A minibinder against the chemotaxis protein CheW

The starting design was a helical minibinder of 92 residues, modelled against the purine-binding chemotaxis protein CheW from Acanthopleuribacteraceae. It met the target with its second and third helices and the loop between them. The structures here were computed by a prediction model, and so were all effects on binding, which are presumably reasonable guesses but were never measured.

Target sequence: MEKQFMTFSIADGIYGINILGIKEINYSSRFTAVPLAADHLVGLLNLRGQIVTILDMSLALGYKTRDIHDETSLLIMKTNMELSHVARKHGIDTHTDQVGFMVDRIGDVISCDESEIESVPAHIDVDVSKYLEGVVKRDDSLVGIINVPELLKYP

Starting design: PSKEDQIEKLMEEAKKTKDDKVKRELLEKILNLLDQLAIKEKNPKLREKLQELIDMFDDVVESDDDEFEKKAPKIKYEEVEELLKEVKKANQ

Predicted starting complex, target first:
Amino acid sequence: MEKQFMTFSIADGIYGINILGIKEINYSSRFTAVPLAADHLVGLLNLRGQIVTILDMSLALGYKTRDIHDETSLLIMKTNMELSHVARKHGIDTHTDQVGFMVDRIGDVISCDESEIESVPAHIDVDVSKYLEGVVKRDDSLVGIINVPELLKYP
Amino acid sequence: PSKEDQIEKLMEEAKKTKDDKVKRELLEKILNLLDQLAIKEKNPKLREKLQELIDMFDDVVESDDDEFEKKAPKIKYEEVEELLKEVKKANQ
Repeated sequence: MEKQFMTFSIADGIYGINILGIKEINYSSRFTAVPLAADHLVGLLNLRGQIVTILDMSLALGYKTRDIHDETSLLIMKTNMELSHVARKHGIDTHTDQVGFMVDRIGDVISCDESEIESVPAHIDVDVSKYLEGVVKRDDSLVGIINVPELLKYP
Repeated sequence: PSKEDQIEKLMEEAKKTKDDKVKRELLEKILNLLDQLAIKEKNPKLREKLQELIDMFDDVVESDDDEFEKKAPKIKYEEVEELLKEVKKANQ
């Protein structure tokens, strides 16, 4: 079965999320910072009258430094209710609440066959690997496929 | 080839195809490409129009065989082509 992943950069790593779970990219990254929130919760975005919780993907994956830049990109997820029938048939699962991820840079969409998705190598940091459902080789790098429901268990 | 060009080619194939299984597969590929366009579209009015097409294709692709036979011939491919021209122009 062919799958498509929207890729993005976090520090020196490349990651992907199945496009069937993605609603849109917000390039303005204008959101209201939330003080005293959980480490990886960085703010709230008013997206056309809907409040979206913004998480720092870098901190969620266990990186120690959080850099908030004026031009960061926001990857807005579909809620479980917003998923298409096709997405549901393909087993896509996200979250009941509106969430988005702040990422360093949005990349291209990659296509791969399901057989190209390999187990996460043992040498990958456990703080990152616990949120990956697999890896895909592209050129000389690995694309870490995000387990979205697992990542969102830790608000 | 651009995603717009890929969609147009797939629509031509879907119009020719008489096998409903093959047609459903082609329409699902079109749906996937429309979704990719919508995710990256910066113009909210164009994104909304793309989403309307996505919802229509999703409804057709995931209908049962009896409903698919009724719904698939009613797809207005010219409306898709018209929107794709608008999206392509806006992103030049």

On the binder's second helix, Q36 rested on target I19 and V109, while I39 lay against M6, I19, I22, E24 and I25 and shared a backbone hydrogen bond with I25. Binder E28 and N32 hydrogen-bonded to target H90 and Q4. From the third helix, R47 formed a salt bridge with target E24, and D58 and E62 met the target helix carrying H85 and V86. Each mutant was compared with its parent, the best design up to that point.

1. The mutant carrying L31E and R47Q was predicted to bind worse. Binder L31 had rested on target V86, whereas the glutamate only grazed S84. Q47 still touched target E24 but, being neutral, could not keep the salt bridge. New salt bridges from binder E28 and D35 to target K89 and K78 apparently did not make up for these losses.

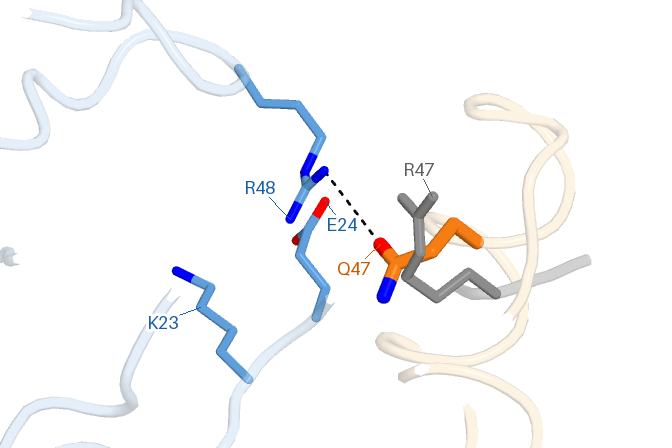
R47Q near target K23, E24 and R48, with the old side chain in gray, the new one in orange and target residues in blue. Only one of the repeated predictions is pictured each time, with dashes for its possible hydrogen bonds; the text goes by what most predictions agree on, which may be fewer bonds.

2. Together, E28T, Q36E, R47P and E62D were expected to reduce affinity sharply. No reliable pose emerged. The mutations put a charge where Q36 had met hydrophobic target I19 and V109, and replaced the partner of target E24 with helix-straining proline. Either could have hurt, as could shortening the residues facing target H90, H85 and V86.

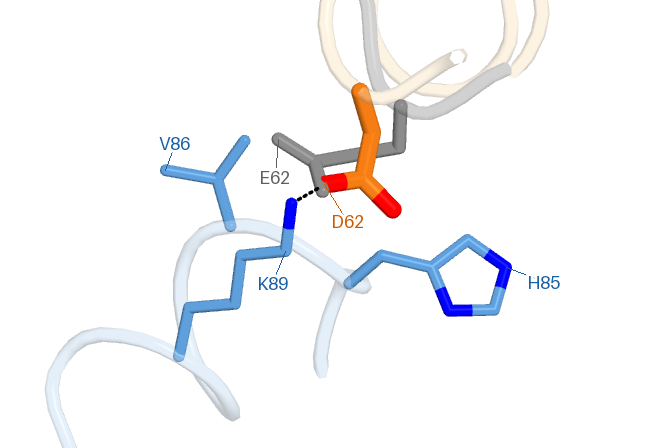
E62D beside target H85, V86 and K89.

3. With E28F, K40L, K42I and R47Y, the predicted effect was strongly negative. F28 lay on target V86 and H90, giving up the hydrogen bond to H90. L40 lost the lysine's bond to the backbone of target G107, and I42 lost hold of Y27. Y47 exchanged the E24 salt bridge for a bond to the K23 backbone. Extra hydrophobicity seemed a poor trade for these polar contacts.

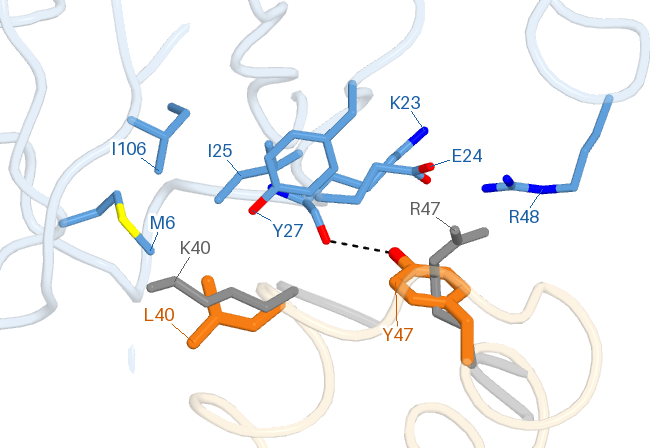
K40L and R47Y among target M6, K23, E24, I25, Y27, R48 and I106.

4. D35L and A38Q gave what was expected to be a stronger binder, and it became the parent. The contacts did not explain why. Position 35 only brushed target I19, L20 and K78 before and after, position 38 had no lasting contact, and binder K40 lost its links to target M6 and G107. Leucine may simply suit two hydrophobic neighbours better than aspartate does.

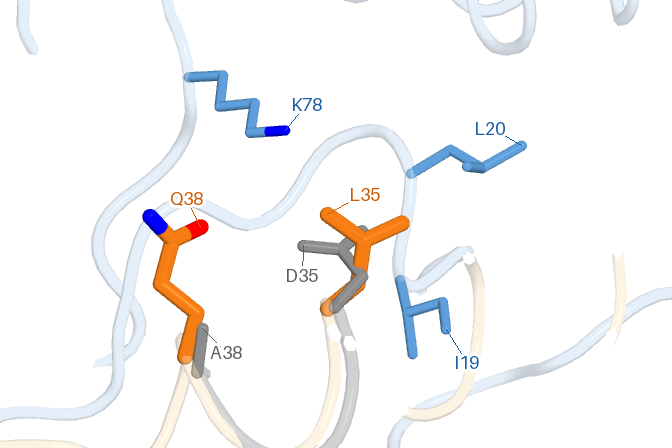
D35L and A38Q with target I19, L20 and K78.

5. Two tryptophans, Q36W and I39W, were predicted to bind much worse. The binder moved to a different pose. W36 left target I19, sitting on M6 and V109 and bonding to the G107 backbone. W39 reached target I106 and S73 but lost the backbone bond to I25. The original site probably had no room for both large rings.

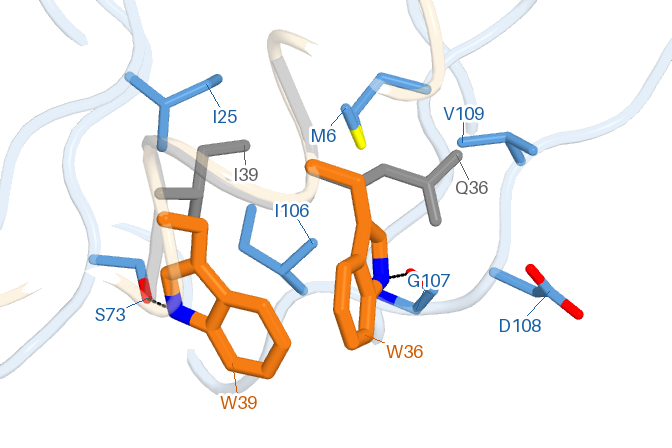
I39W and Q36W, with the old binder laid onto the new pose, near target M6, I25, S73, I106, G107, D108 and V109.

6. The pair P44D and E62I was expected to enhance affinity, and both were carried forward. Proline had hardly reached target R48, whereas D44 formed a salt bridge with it. I62 kept the glutamate's contacts with target H85 and K89, though not V86. The new charge pair was an attractive explanation, but the two mutations were not tested separately.

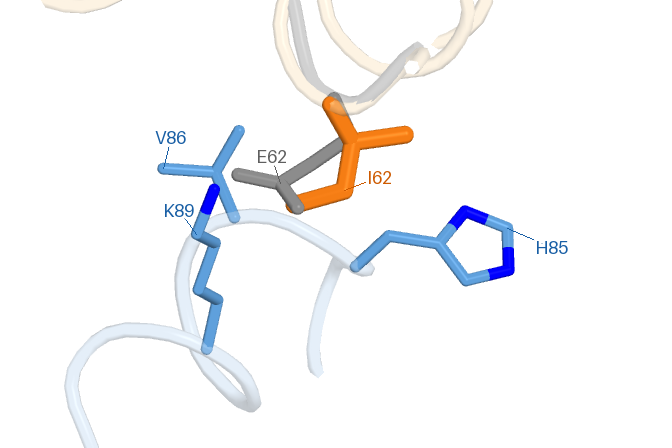
E62I against target H85, V86 and K89.

7. Q6M and E25D left predicted binding about the same, so the parent stayed. Neither binder position, on the first and second helices respectively, held a contact with the target before or after. A new salt bridge between binder K29 and target E2 brought no evident benefit.

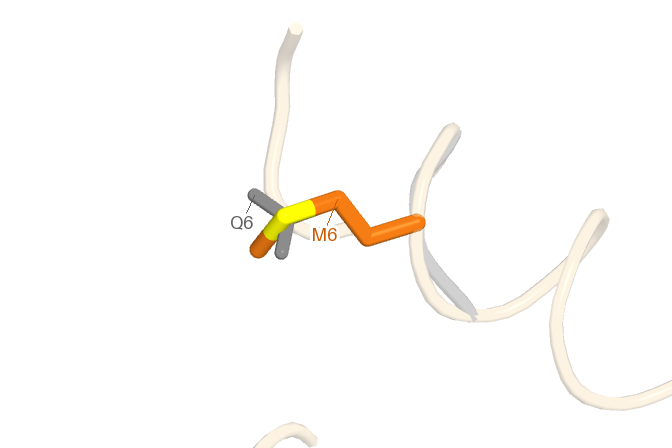
Q6M, with no target residue close enough to be drawn.

8. The double glutamine mutant, D58Q with I62Q, scored far below the parent. It could not be placed with confidence. D58 had accepted hydrogen bonds from the backbone of target H85 and V86, a job well suited to a carboxylate, and I62 had leaned on H85 and K89. Neutral amides at both positions probably weakened this end of the interface.

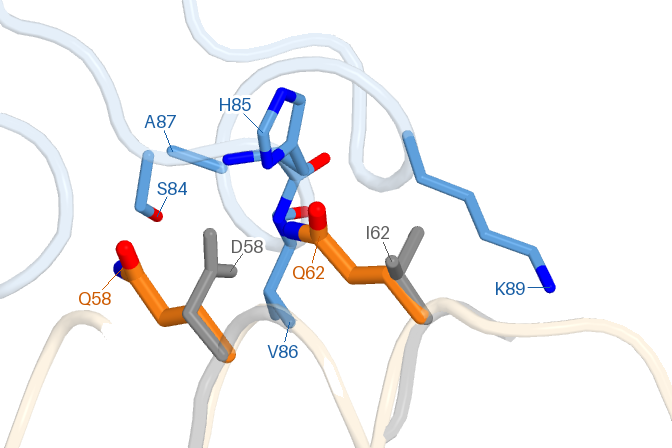
D58Q and I62Q, laid onto the parent's pose, near target S84, H85, V86, A87 and K89.

9. Combining E28L, Q36F, R47E and D58P was expected to give a much weaker binder. No trustworthy pose was found. On the parent's geometry, E47 would face the like charge of target E24, L28 and P58 would lack their hydrogen-bonding side chains, and F36 would bring a rigid ring to target I19 and V109. The blame could not be divided.

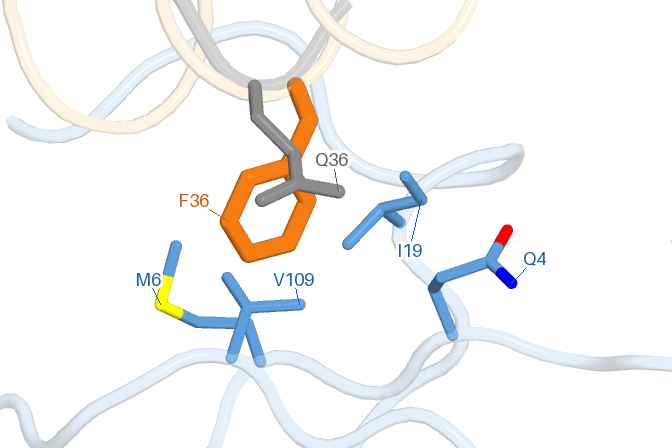
Q36F, laid onto the parent's pose, near target Q4, M6, I19 and V109.

10. For Q36L, D44Q, D58Q and I62N, the predicted effect was heavily negative. The model settled on no dependable pose. The mutant lacked both the carboxylate that paired with target R48 and the one that held the H85 and V86 backbone, so it said little about leucine at binder position 36.

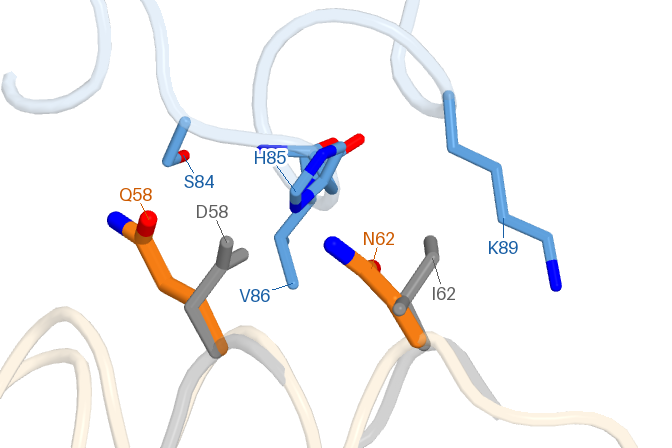
D58Q and I62N, laid onto the parent's pose, near target S84, H85, V86 and K89.

11. K29L with N32D was predicted to bind worse. L29 lost the lysine's faint contact with target E2, and D32 still touched target Q4 but no longer hydrogen-bonded to it. Binder E28, Q36 and V61 also let go of target H90, I19 and V86, which suggested a wider loosening, although I39 gained M6.

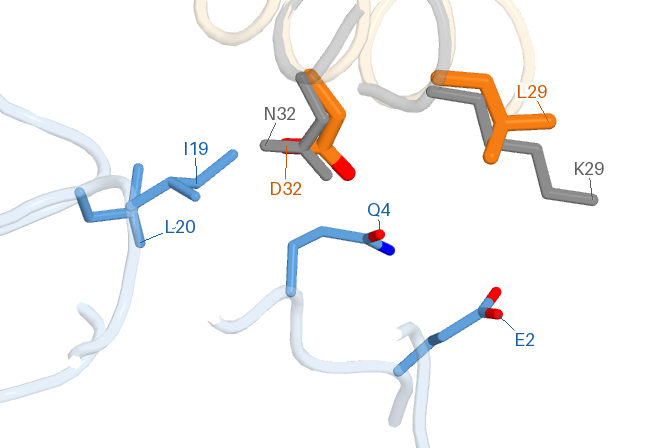
N32D and K29L near target E2, Q4, I19 and L20.

12. N32Y and D44W scored about level with the parent and were not kept. Y32 lost the hydrogen bond to target Q4 but spread over Q4, I19 and L20. W44 merely skimmed target R48, and the E28 bond to H90 and the Q36 contact with I19 disappeared. The tyrosine's packing may have offset these losses, or the R48 salt bridge may have mattered little.

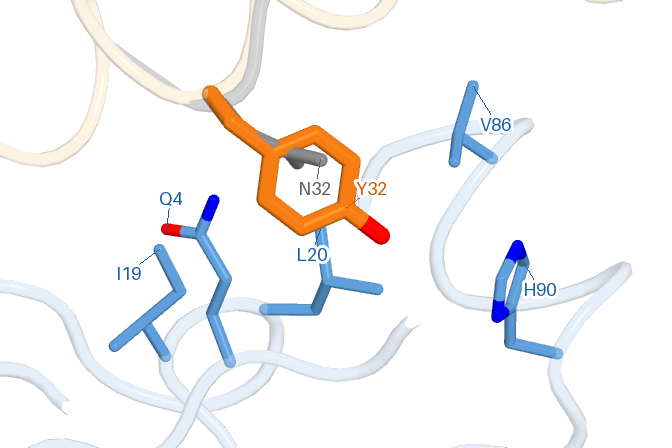
N32Y among target Q4, I19, L20, V86 and H90.

13. The set N32D, Q36N, K40E and R47D was expected to reduce affinity greatly. Its pose was too uncertain to interpret. Three new acidic groups would face the target, one of them beside E24, and the shorter N36 might no longer span target I19 and V109.

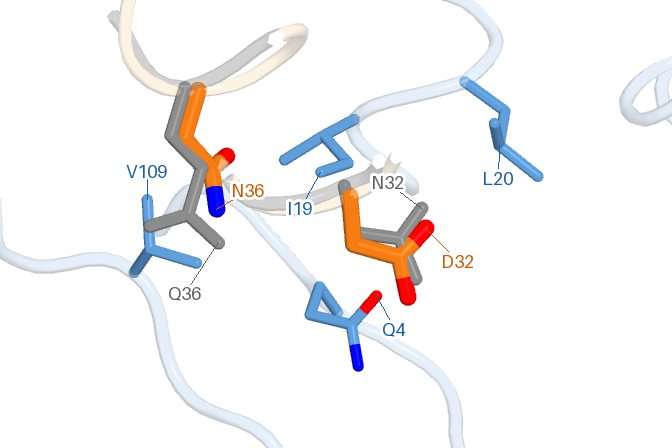
Q36N and N32D, laid onto the parent's pose, near target Q4, I19, L20 and V109.

14. Q36K and D44E were predicted to bind far worse. No convincing pose remained. E44 preserved the charge opposite target R48, so suspicion fell mainly on K36, which would carry a positive charge onto hydrophobic target I19 and V109.

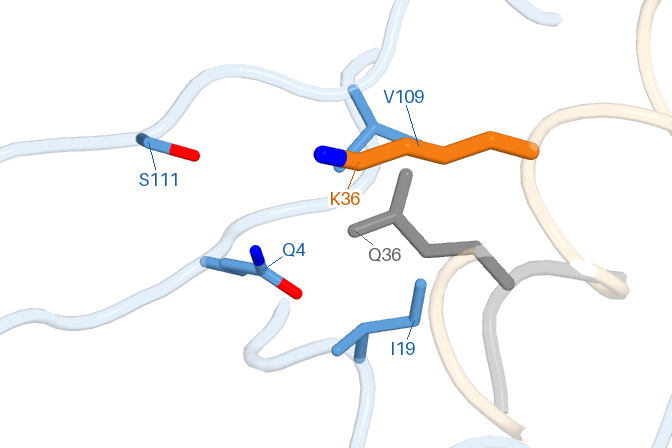
Q36K near target Q4, I19, V109 and S111.

15. A mutant with L31F, Q36M, K42Q and L83T scored above the parent and replaced it. F31 kept target V86 and added L20, while flexible M36 kept I19 and V109 and added Q4. In the loop, Q42 hydrogen-bonded to the backbone of target I25 and settled on Y27. T83, like the leucine, stayed out of the interface. Binder L35 now pressed on target I19 and L20, so fuller coverage of this hydrophobic patch plausibly helped.

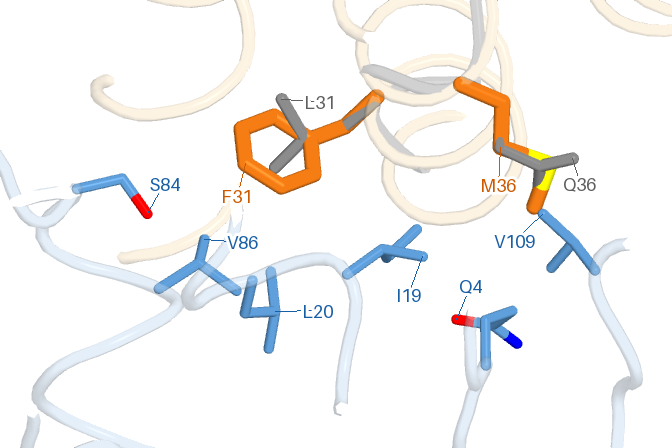
Q36M and L31F with target Q4, I19, L20, S84, V86 and V109.

16. Q42P, D44Y, D58E and I62L made an expected weaker binder. P42 lost target I25 and Y27, and Y44 touched R48 without a salt bridge. E58 retained the backbone bonds to target H85 and V86, while L62 traded K89 for V86. Binder L35 also slipped off target L20. The loop seemed a likely source of the loss, though nothing isolated it.

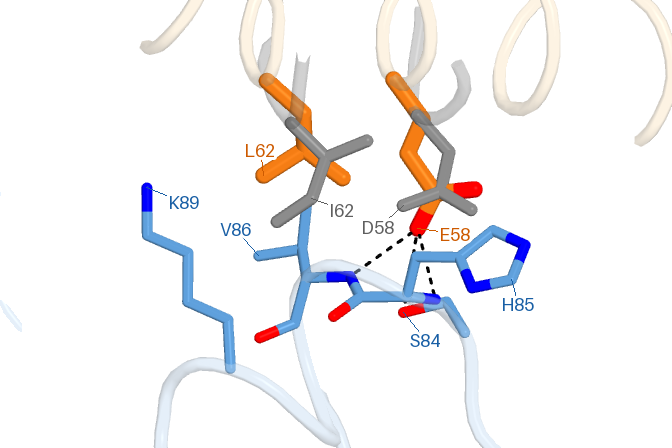
D58E and I62L beside target S84, H85, V86 and K89.

17. The predicted effect of L35R with R47A was negative. R35 gave up packing on target I19 and L20 for backbone bonds to I19 and I22, and brought its charge close to K78. A47 lost target E24 entirely. Either change could have accounted for the decline.

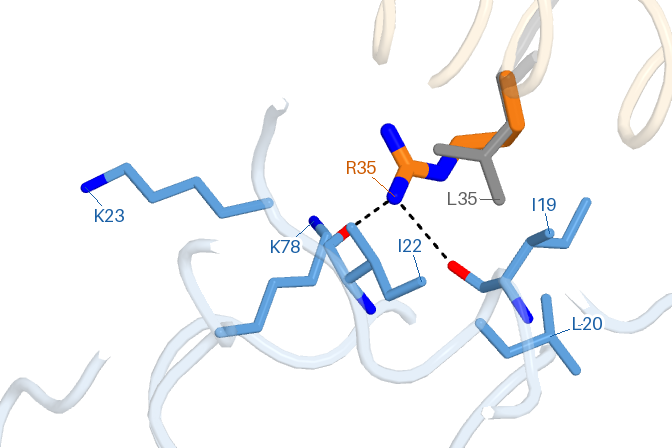
L35R near target I19, L20, I22, K23 and K78.

The best design overall was mutant 15, which carried L31F, D35L, Q36M, A38Q, K42Q, P44D, E62I and L83T. It was predicted to bind far better than the start, with a confidently modelled interface.

Final design: PSKEDQIEKLMEEAKKTKDDKVKRELLEKIFNLLLMLQIKEQNDKLREKLQELIDMFDDVVISDDDEFEKKAPKIKYEEVEETLKEVKKANQ

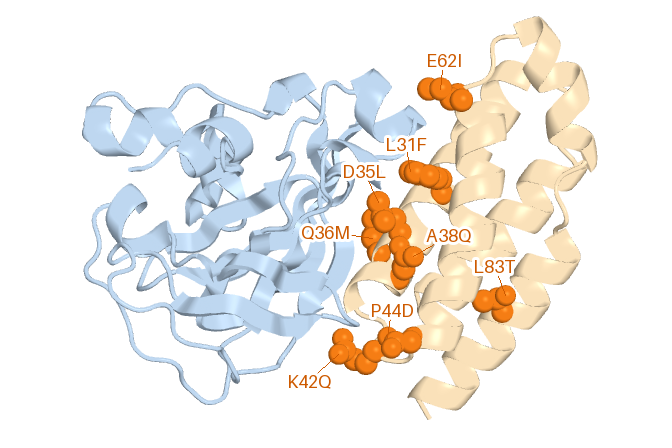
The final complex, with the target in pale blue, the binder in pale orange and side chains that differ from the start as orange spheres.

The predictions favored hydrophobic cover for target I19, L20, V86 and V109, supplied by binder F31, L35 and M36, with I39 lying along target I22, E24 and I25. Position 36 looked demanding: methionine and glutamine appeared in favored designs, while every other residue tried there came in a much poorer mutant, always with other mutations.

Around that patch, the predictions favored polar partners: binder Q42 for the target I25 backbone, a carboxylate at 58 for the H85 and V86 backbone, and R47 for E24. Binder E28, N32 and D44 served target H90, Q4 and R48, but appeared more replaceable, and I62 covered H85 and K89. The predictions argued against charges on the hydrophobic patch, paired tryptophans at 36 and 39, prolines in place of polar contacts, and giving up the arginine at 47.